Side-chain substitutions in an antibody Fv against DsrF

Our target is the intracellular sulfur oxidation protein DsrF from Moorella: MVLIPSAPYGTAAMVEGYRYAIGMASLEVDTTVVLLDDGVWAVYPGQNPKALQMKSLGEAFASIEDMGVKLLVSRESLEERGIPEDKILAGRVVDRAGLGEALAGAEGIIQF

Here is our starting Fv, with its heavy chain (HC) and light chain (LC) each numbered sequentially: VH: QITLKESGPTLVKPTQTLTLTCTVSGFSLRHYSVHWIRQPPGKALEWLGVIYFFGKAKYNAAFMSRLTITKDNSKNQVVLTMNNMDPVDTATYYCARGEPGEFRLGYWGQGTLVTVSS VL: DIQMTQSPSSLSASVGDRVTITCKASQDVYYLLAWYQQKPGKAPKLLIYDASTRETGVPDRFSGSGYGTDFTFTISSLQPEDIATYFCQQALIPPVTFGQGTKLEIK

The two are predicted to dock like this:
């Protein structure tokens, strides 16, 4: 599982997470990416400055399931930022309980 | 040693179907994507498509109506099929290995020139 | 689709000269930018990836820099064997796109 929590950690870190997830999937590892905190701006198509900074990353994450990677998006992170769930580009929205289940089932967790 | 080699016909008539085979060695098609790229004489490179390590293909929109890429992991082969060839499709065709997590192309075949003419 | 525009389309330089080629992406590609050398009659050869990392075996006179949309490729001291066409490529997302190329000649 690859956690991508934040735009404040820089877009380069999010790019590293994207590459890592696809690399792990290519080794036949069951791989899930979780966008949380400011990372959720990547899948918002609106005019927010953080979302605009991540436009190309949003397109990359929207395609990641085509490459065998599961994409989860934190509901609480969306709510804190005023992002409607029905406006995101891609991913399955999970609440804290669903995220807890995914983390508990994971054999390995890496945060970027 | 990592190698890729394109094989197939060098002359095709208009409207015919081109089939090219990329035979790979030194790596597993289970773990690496393979791309097809062509270069018309004296012109820029054109990306045709990719077959991902897990077996799904993605195509350049300009060609997707007549382009199919498949693979056989056990035979180390990736196959390009392009229908309805036209003289403008005359080009050198390359296969190349992509790295996981990005689309840089570190290893290329030598290429094969395909001429489309009457 | 991300379009890649190179400048110049051709140039002539003398042995020992510093050569600079630029590449502009139509949208942010972060550091996922590669440079290739293609000698006449040959397949492209990867020289630089991740904007600035040299591929194994590539002489250190070749370098790259940039982040985002604007990238630079430099040959610090041109050698006779560097006659080739040079291409940039964005490596972020399909469709994979290349610059139109820069033809380099020795005068």
């Amino acid at each position: 599982m690859v956690l991508i929590p934040s735009a404040p950690y820089g877009t380069a870190a999010m790019v590293e997470g994207y590459r890592y997830a696809i690399g792990m999937a290519s080794l036949e590892v069951d791989t899930t990416v979780v966008l949380l905190d400011d990372g959720v701006w990547a899948v918002y198509p609106g005019q927010n400055p953080k979302a605009l900074q991540m436009k190309s990353l949003g397109e990359a994450f929207a395609s990641i399931e085509d490459m065998g990677v599961k994409l989860l998006v934190s509901r609480e992170s969306l709510e804190e930022r005023g992002i409607p769930e029905d406006k995101i580009l891609a991913g399955r929205v999970v609440d804290r309980a669903g995220l807890g289940e995914a983390l508990a089932g994971a054999e390995g967790i890496i945060q970027f | 040693q990592i190698t890729l080699k394109e094989s197939g016909p060098t002359l095709v008539k208009p409207t015919q179907t081109l089939t090219l085979t990329c035979t790979v060695s030194g790596f597993s098609l289970r773990h690496y994507s393979v791309h097809w790229i062509r270069q018309p004489p004296g012109k820029a490179l054109e990306w045709l498509g990719v077959i991902y390590f897990f077996g799904k293909a993605k195509y350049n929109a300009a060609f997707m109506s007549r382009l199919t890429i498949t693979k056989d992991n056990s035979k180390n082969q990736v196959v390009l099929t392009m229908n309805n060839m036209d003289p403008v499709d005359t080009a050198t065709y390359y296969c190349a290995r992509g790295e996981p997590g990005e689309f840089r192309l570190g290893y290329w075949g030598q290429g094969t020139l395909v001429t489309v003419s009457s | 689709d991300i379009q890649m525009t190179q400048s110049p389309s051709s140039l002539s330089a003398s042995v020992g000269d510093r050569v600079t080629i630029t590449c502009k992406a139509s949208q942010d590609v972060y550091y996922l930018l590669a440079w290739y050398q293609q000698k006449p009659g040959k397949a492209p050869k990867l020289l630089i990836y991740d904007a600035s990392t040299r591929e194994t075996g590539v002489p250190d006179r070749f370098s790259g820099s940039g982040y985002g949309t604007d990238f630079t490729f430099t040959i610090s001291s041109l050698q006779p064997e560097d006659i080739a066409t040079y291409f940039c490529q964005q490596a972020l997302i399909p469709p994979v796109t290349f610059g139109q190329g820069t033809k380099l000649e020795i005068k």

Every structure and binding effect here comes from prediction rather than measurement.

We begin with HC H31→V, in CDR-H1. Carrying it, the binder is predicted to attach about as firmly as before. Histidine rests against target L27, whereas valine only grazes S26 and L27, so that packing seems to contribute little. The starting design remains our template, the one we build on.

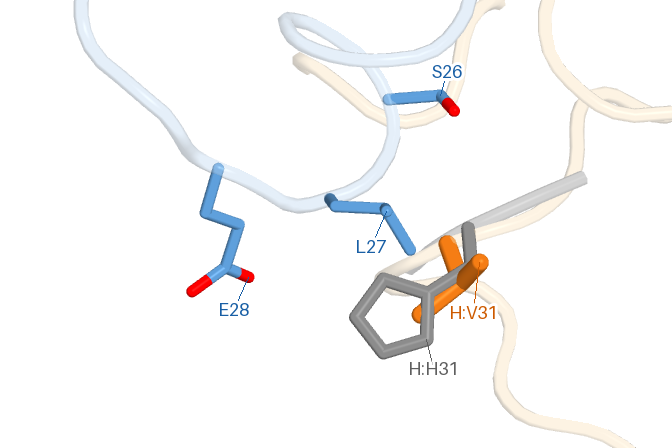
HC H31→V, with the old side chain in gray, the new one in orange, and target S26, L27 and E28 in blue. Throughout, dashed lines are the polar contacts of just the one model drawn; the description keeps to bonds found in a majority of the models.

Next comes LC Y30→F, in CDR-L1. The modelled interaction with the target is essentially unaffected. Removing the hydroxyl costs hydrogen bonds to the target backbone at Q53 and L57, and contact with T11 goes too. The ring still lies against V15, S56 and L57, which suggests that packing is its main job. We keep the tyrosine.

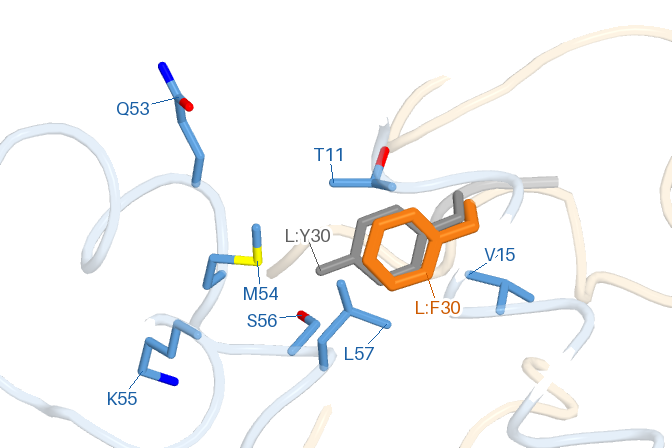
LC Y30→F among target T11, V15, Q53, S56 and L57.

Round three pairs HC F53→Y with LC I93→F. Checked in silico, this looks like an upgrade. In CDR-H2, tyrosine stays against target A25 and S26 and adds a hydrogen bond to the M67 backbone. In CDR-L3, phenylalanine spreads over target S56, E59 and A60, where isoleucine covers only A60. HC K58 also gains a salt bridge to target D66. Either substitution could be responsible, and both enter the template.

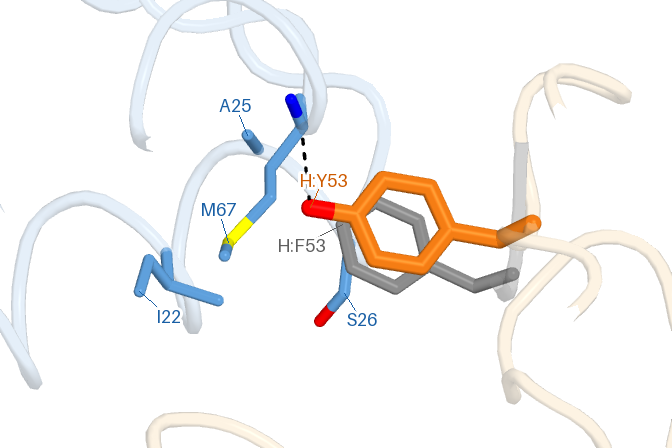
HC F53→Y with target I22, A25, S26 and M67.

Now take LC F93→K. What it does, basically, is reduce predicted binding. Lysine keeps contact with target E59 and A60 and even forms a salt bridge with E59, but it leaves S56. Presumably the charge pair cannot repay the cost of stripping water from lysine and giving up a hydrophobic ring. Phenylalanine stays.

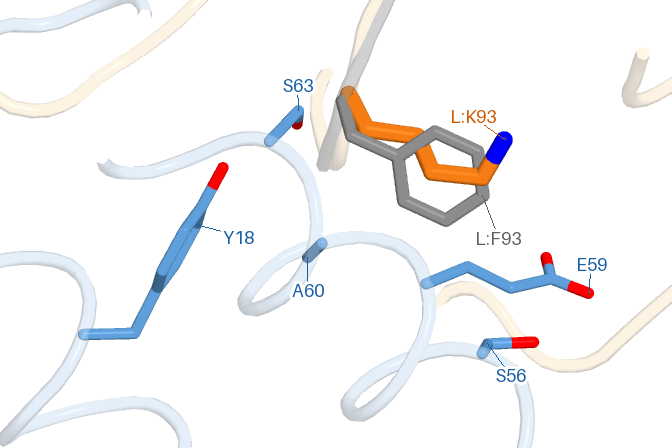
LC F93→K beside target S56, E59 and A60.

With LC D50→W, in CDR-L2, the complex is expected to form about as readily. A salt bridge to target R19 gives way to an aromatic ring lying against that arginine. HC E102 loses its own bridge to R19, while HC R104 no longer holds a like charge near it. These changes may roughly cancel, and the template stands.

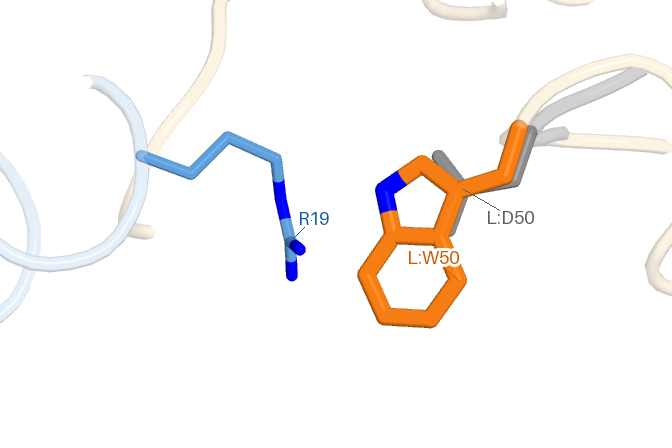
LC D50→W next to target R19.

Round six combines LC Y31→I and LC L92→A. Carrying both, the binder is predicted to attach far less firmly. In the template, LC Y31 covers target V15 and R19 and hydrogen-bonds to E16 and R19. LC L92 sits against target S56 and A60, with its backbone bonded to Y18. The variant cannot be placed reliably on the target, so we have no new contacts to compare. Shrinking both side chains plausibly removes too much support, though we cannot divide the blame. We take neither.

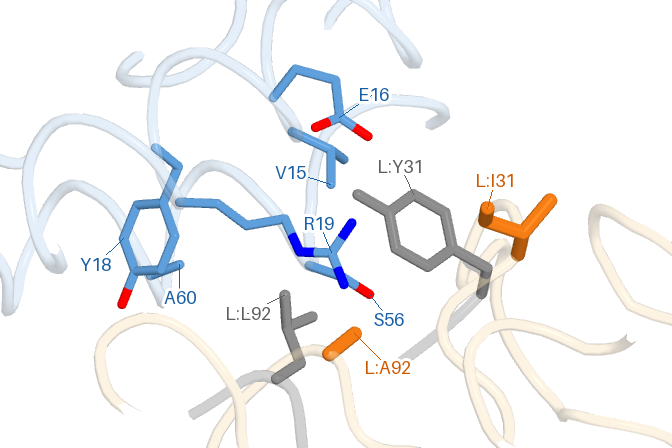
LC Y31→I and LC L92→A with target V15, E16, Y18, R19, S56 and A60.

We move to CDR-H3 for HC G101→F. The computed interaction is much the same. Glycine skims target R19, I22 and G23, and phenylalanine, for all its bulk, only skims I22. The ring apparently finds no useful surface to bury, so we keep glycine.

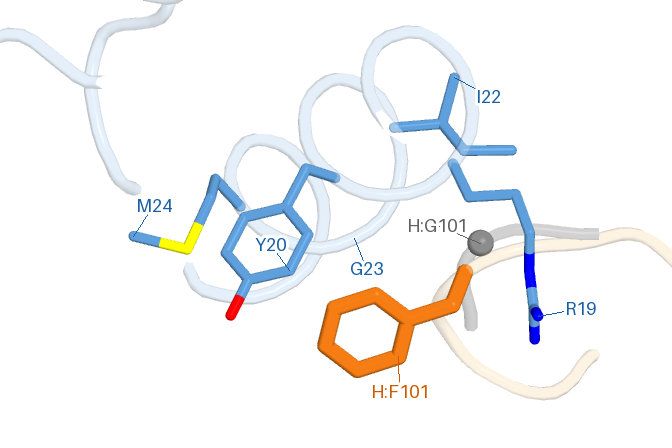
HC G101→F near target R19, I22 and G23.

Round eight joins LC L92→W with LC F93→V. In silico, this looks like a large downgrade. Tryptophan keeps leucine's contacts with target S56 and A60, adds packing against V15, Y18 and L57, and hydrogen-bonds to S56, but the backbone bond to Y18 disappears. Valine hardly reaches the surface that phenylalanine covers, and HC K58 loses its bridge to target D66. Those losses may outweigh the extra packing, so a residue touching more of the target is no guarantee of a better interface. Both substitutions are dropped.

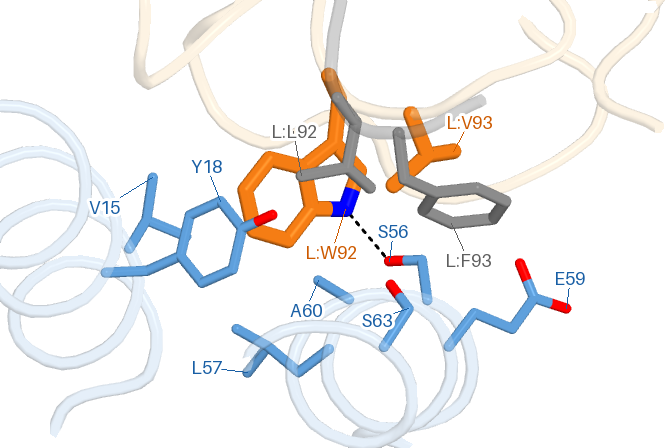
LC L92→W and LC F93→V with target V15, Y18, S56, L57, E59 and A60.

Back in CDR-H1, we try HC R30→K. What this does is leave predicted binding about where it was. Arginine forms a salt bridge with target E28, which lysine scarcely reaches. Meanwhile, HC Y53 gains hydrogen bonds to the target backbone at A25 and S26. Perhaps the bridge is worth little, or perhaps those bonds compensate. Arginine stays.

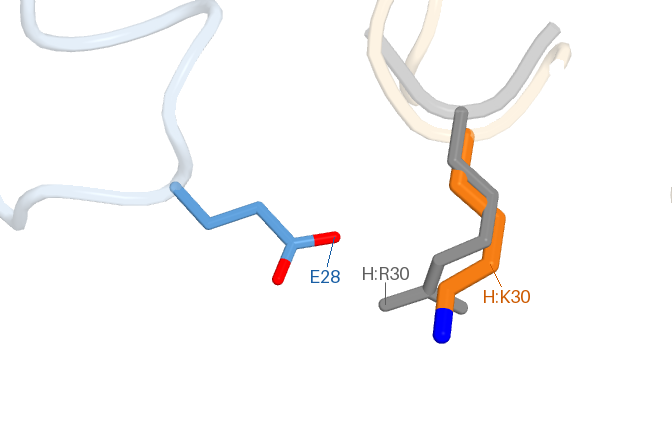
HC R30→K beside target E28.

Round ten brings HC Y52→E and LC L32→F. The complex is expected to form less readily. Glutamate keeps tyrosine's contact with target M67 but loses D66, while phenylalanine adds target A12 to leucine's V15 and R19. The whole binder shifts, and HC F103 comes away from target M67. An acid near D66 could be repelled, or the larger ring could push the binder aside; this pair cannot tell us which. The template is unchanged.

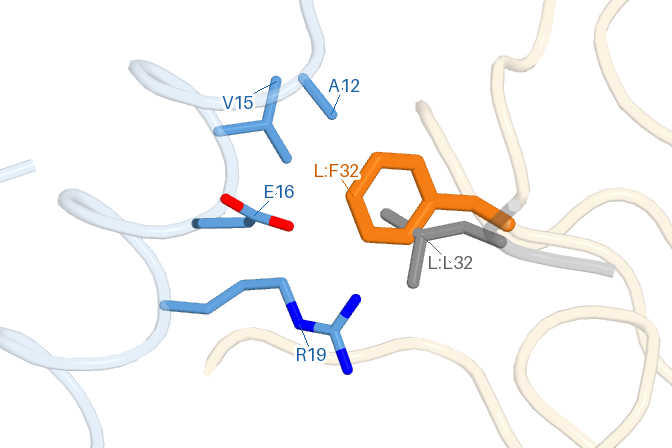
LC L32→F with target A12, V15, E16 and R19, the old binder laid onto the new pose.

Now consider HC F103→M with LC Y31→N. Carrying these, the binder is predicted to hold on less firmly. Methionine meets target M67 as phenylalanine does. Asparagine, however, only brushes target V15, giving up tyrosine's packing and its hydrogen bonds to E16 and R19. That makes LC position 31 the likelier cause, although it is not changed alone. We adopt neither.

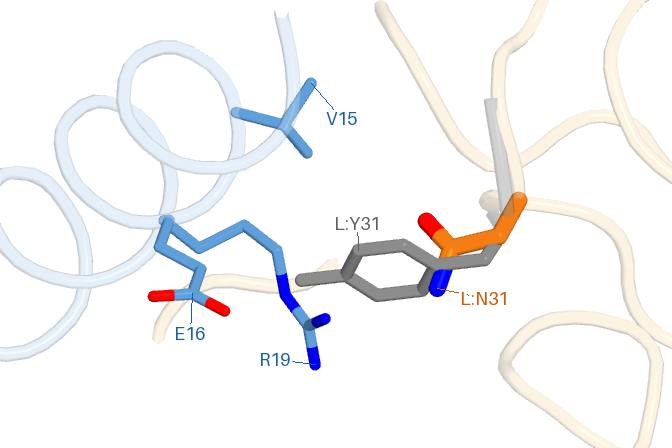
LC Y31→N facing target V15, E16 and R19.

Round twelve is LC F93→L. The modelled interaction is practically unaffected. Like lysine earlier, leucine retains target E59 and A60 and lets go of S56. Since only lysine is penalized, hydrophobic character seems to matter more here than an aromatic ring or the S56 contact. We continue with phenylalanine.

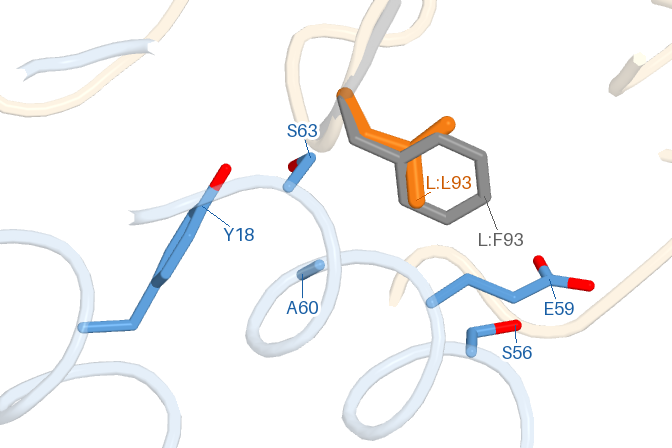
LC F93→L beside target S56, E59 and A60.

Next is HC E102→D, in CDR-H3. Checked computationally, it looks like an upgrade. Both acids form a salt bridge with target R19, but aspartate is one methylene shorter. With it, the HC G101 backbone gains a hydrogen bond to R19 as LC Y31 loses one, and LC L92 settles against target Y18. The shorter link may seat the arginine more snugly against the loop. Aspartate joins the template.

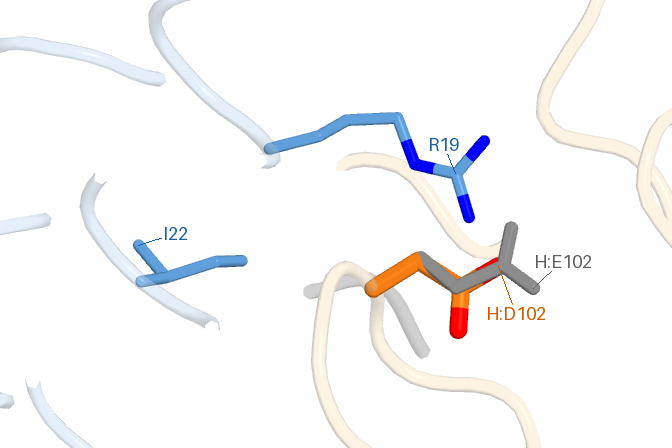
HC E102→D with target R19 and I22.

Returning to CDR-H2, we have HC F54→N. What it does, basically, is boost predicted binding. Phenylalanine lies across target D66, M67 and G68; asparagine keeps M67 and hydrogen-bonds to the D66 backbone. Next door, HC Y53 trades its hydrogen bond to M67 for packing. A target helix ends here, and such ends often expose backbone carbonyls, so a small amide may suit the spot better than a ring. We carry asparagine forward.

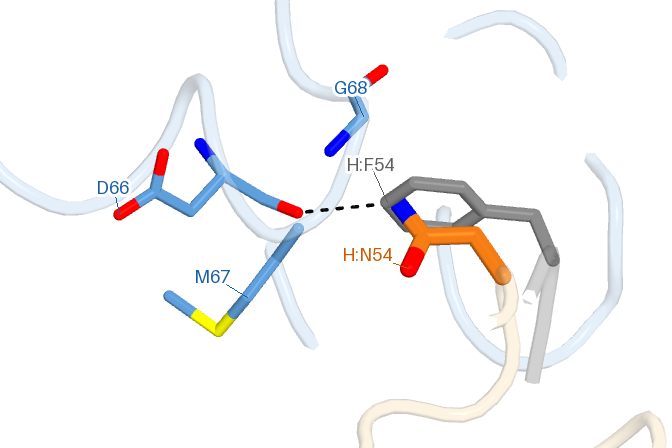
HC F54→N against target D66, M67 and G68.

Round fifteen combines HC G101→R and LC D50→T. The modelled complex forms about as readily as the template's. The new arginine keeps the backbone hydrogen bond to target R19 and lies against it, but brings two positive charges together. Threonine gives up aspartate's salt bridge to R19. Added contacts, including those of LC Y30 and LC Y67 with target T11, may offset the poorer charge balance. We leave both out.

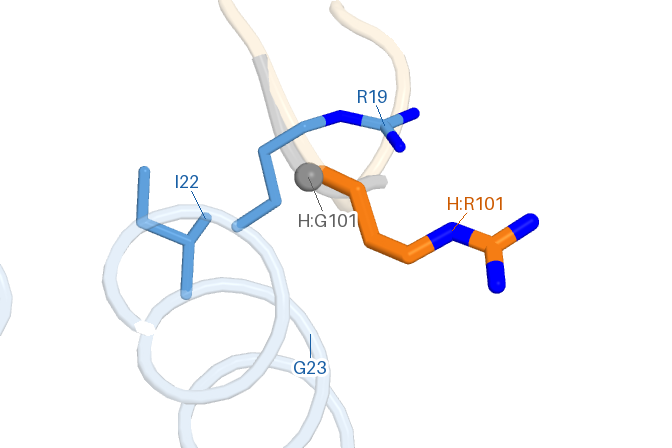
HC G101→R near target R19, I22 and G23.

The best design of the series therefore carries HC F53→Y, HC F54→N, HC E102→D and LC I93→F. It is predicted to bind far better than the start, with a confidently modelled interface: VH: QITLKESGPTLVKPTQTLTLTCTVSGFSLRHYSVHWIRQPPGKALEWLGVIYYNGKAKYNAAFMSRLTITKDNSKNQVVLTMNNMDPVDTATYYCARGEPGDFRLGYWGQGTLVTVSS VL: DIQMTQSPSSLSASVGDRVTITCKASQDVYYLLAWYQQKPGKAPKLLIYDASTRETGVPDRFSGSGYGTDFTFTISSLQPEDIATYFCQQALFPPVTFGQGTKLEIK

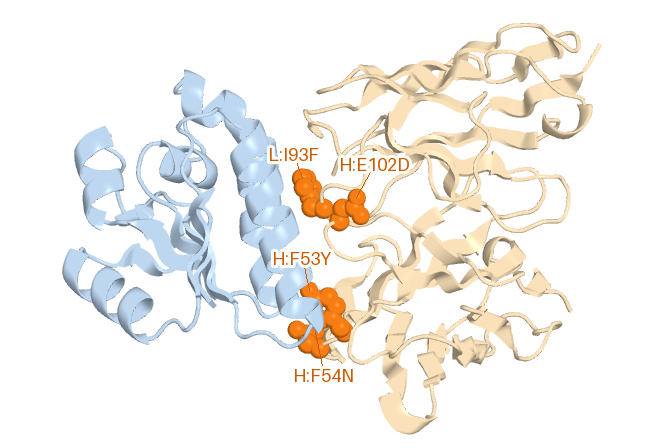
The whole final complex, with the target in pale blue, the binder in pale orange, and side chains that differ from the start as orange spheres.

So what does DsrF want from a binder? Around target V15 and R19, the predictions favor a short acid at HC 102, a backbone hydrogen bond from HC 101, and packing from LC Y31 and LC L32. Along the target helix from S56 to A60, they favor an aromatic ring at LC 30, leucine at LC 92, and a sizeable hydrophobic residue, phenylalanine or leucine, at LC 93. Near target D66 and M67, they favor asparagine at HC 54, in a setting of aromatic residues at HC 52, 53 and 103 and a salt bridge from HC K56, though those neighbors are not tested singly.

HC 30, 31 and 101 and LC 50 tolerate the replacements tried, without predicted gain. The predictions argue against lysine at LC 93 and, on evidence from paired substitutions only, against shrinking LC Y31, resizing LC L92, or combining an acid at HC 52 with more bulk at LC 32.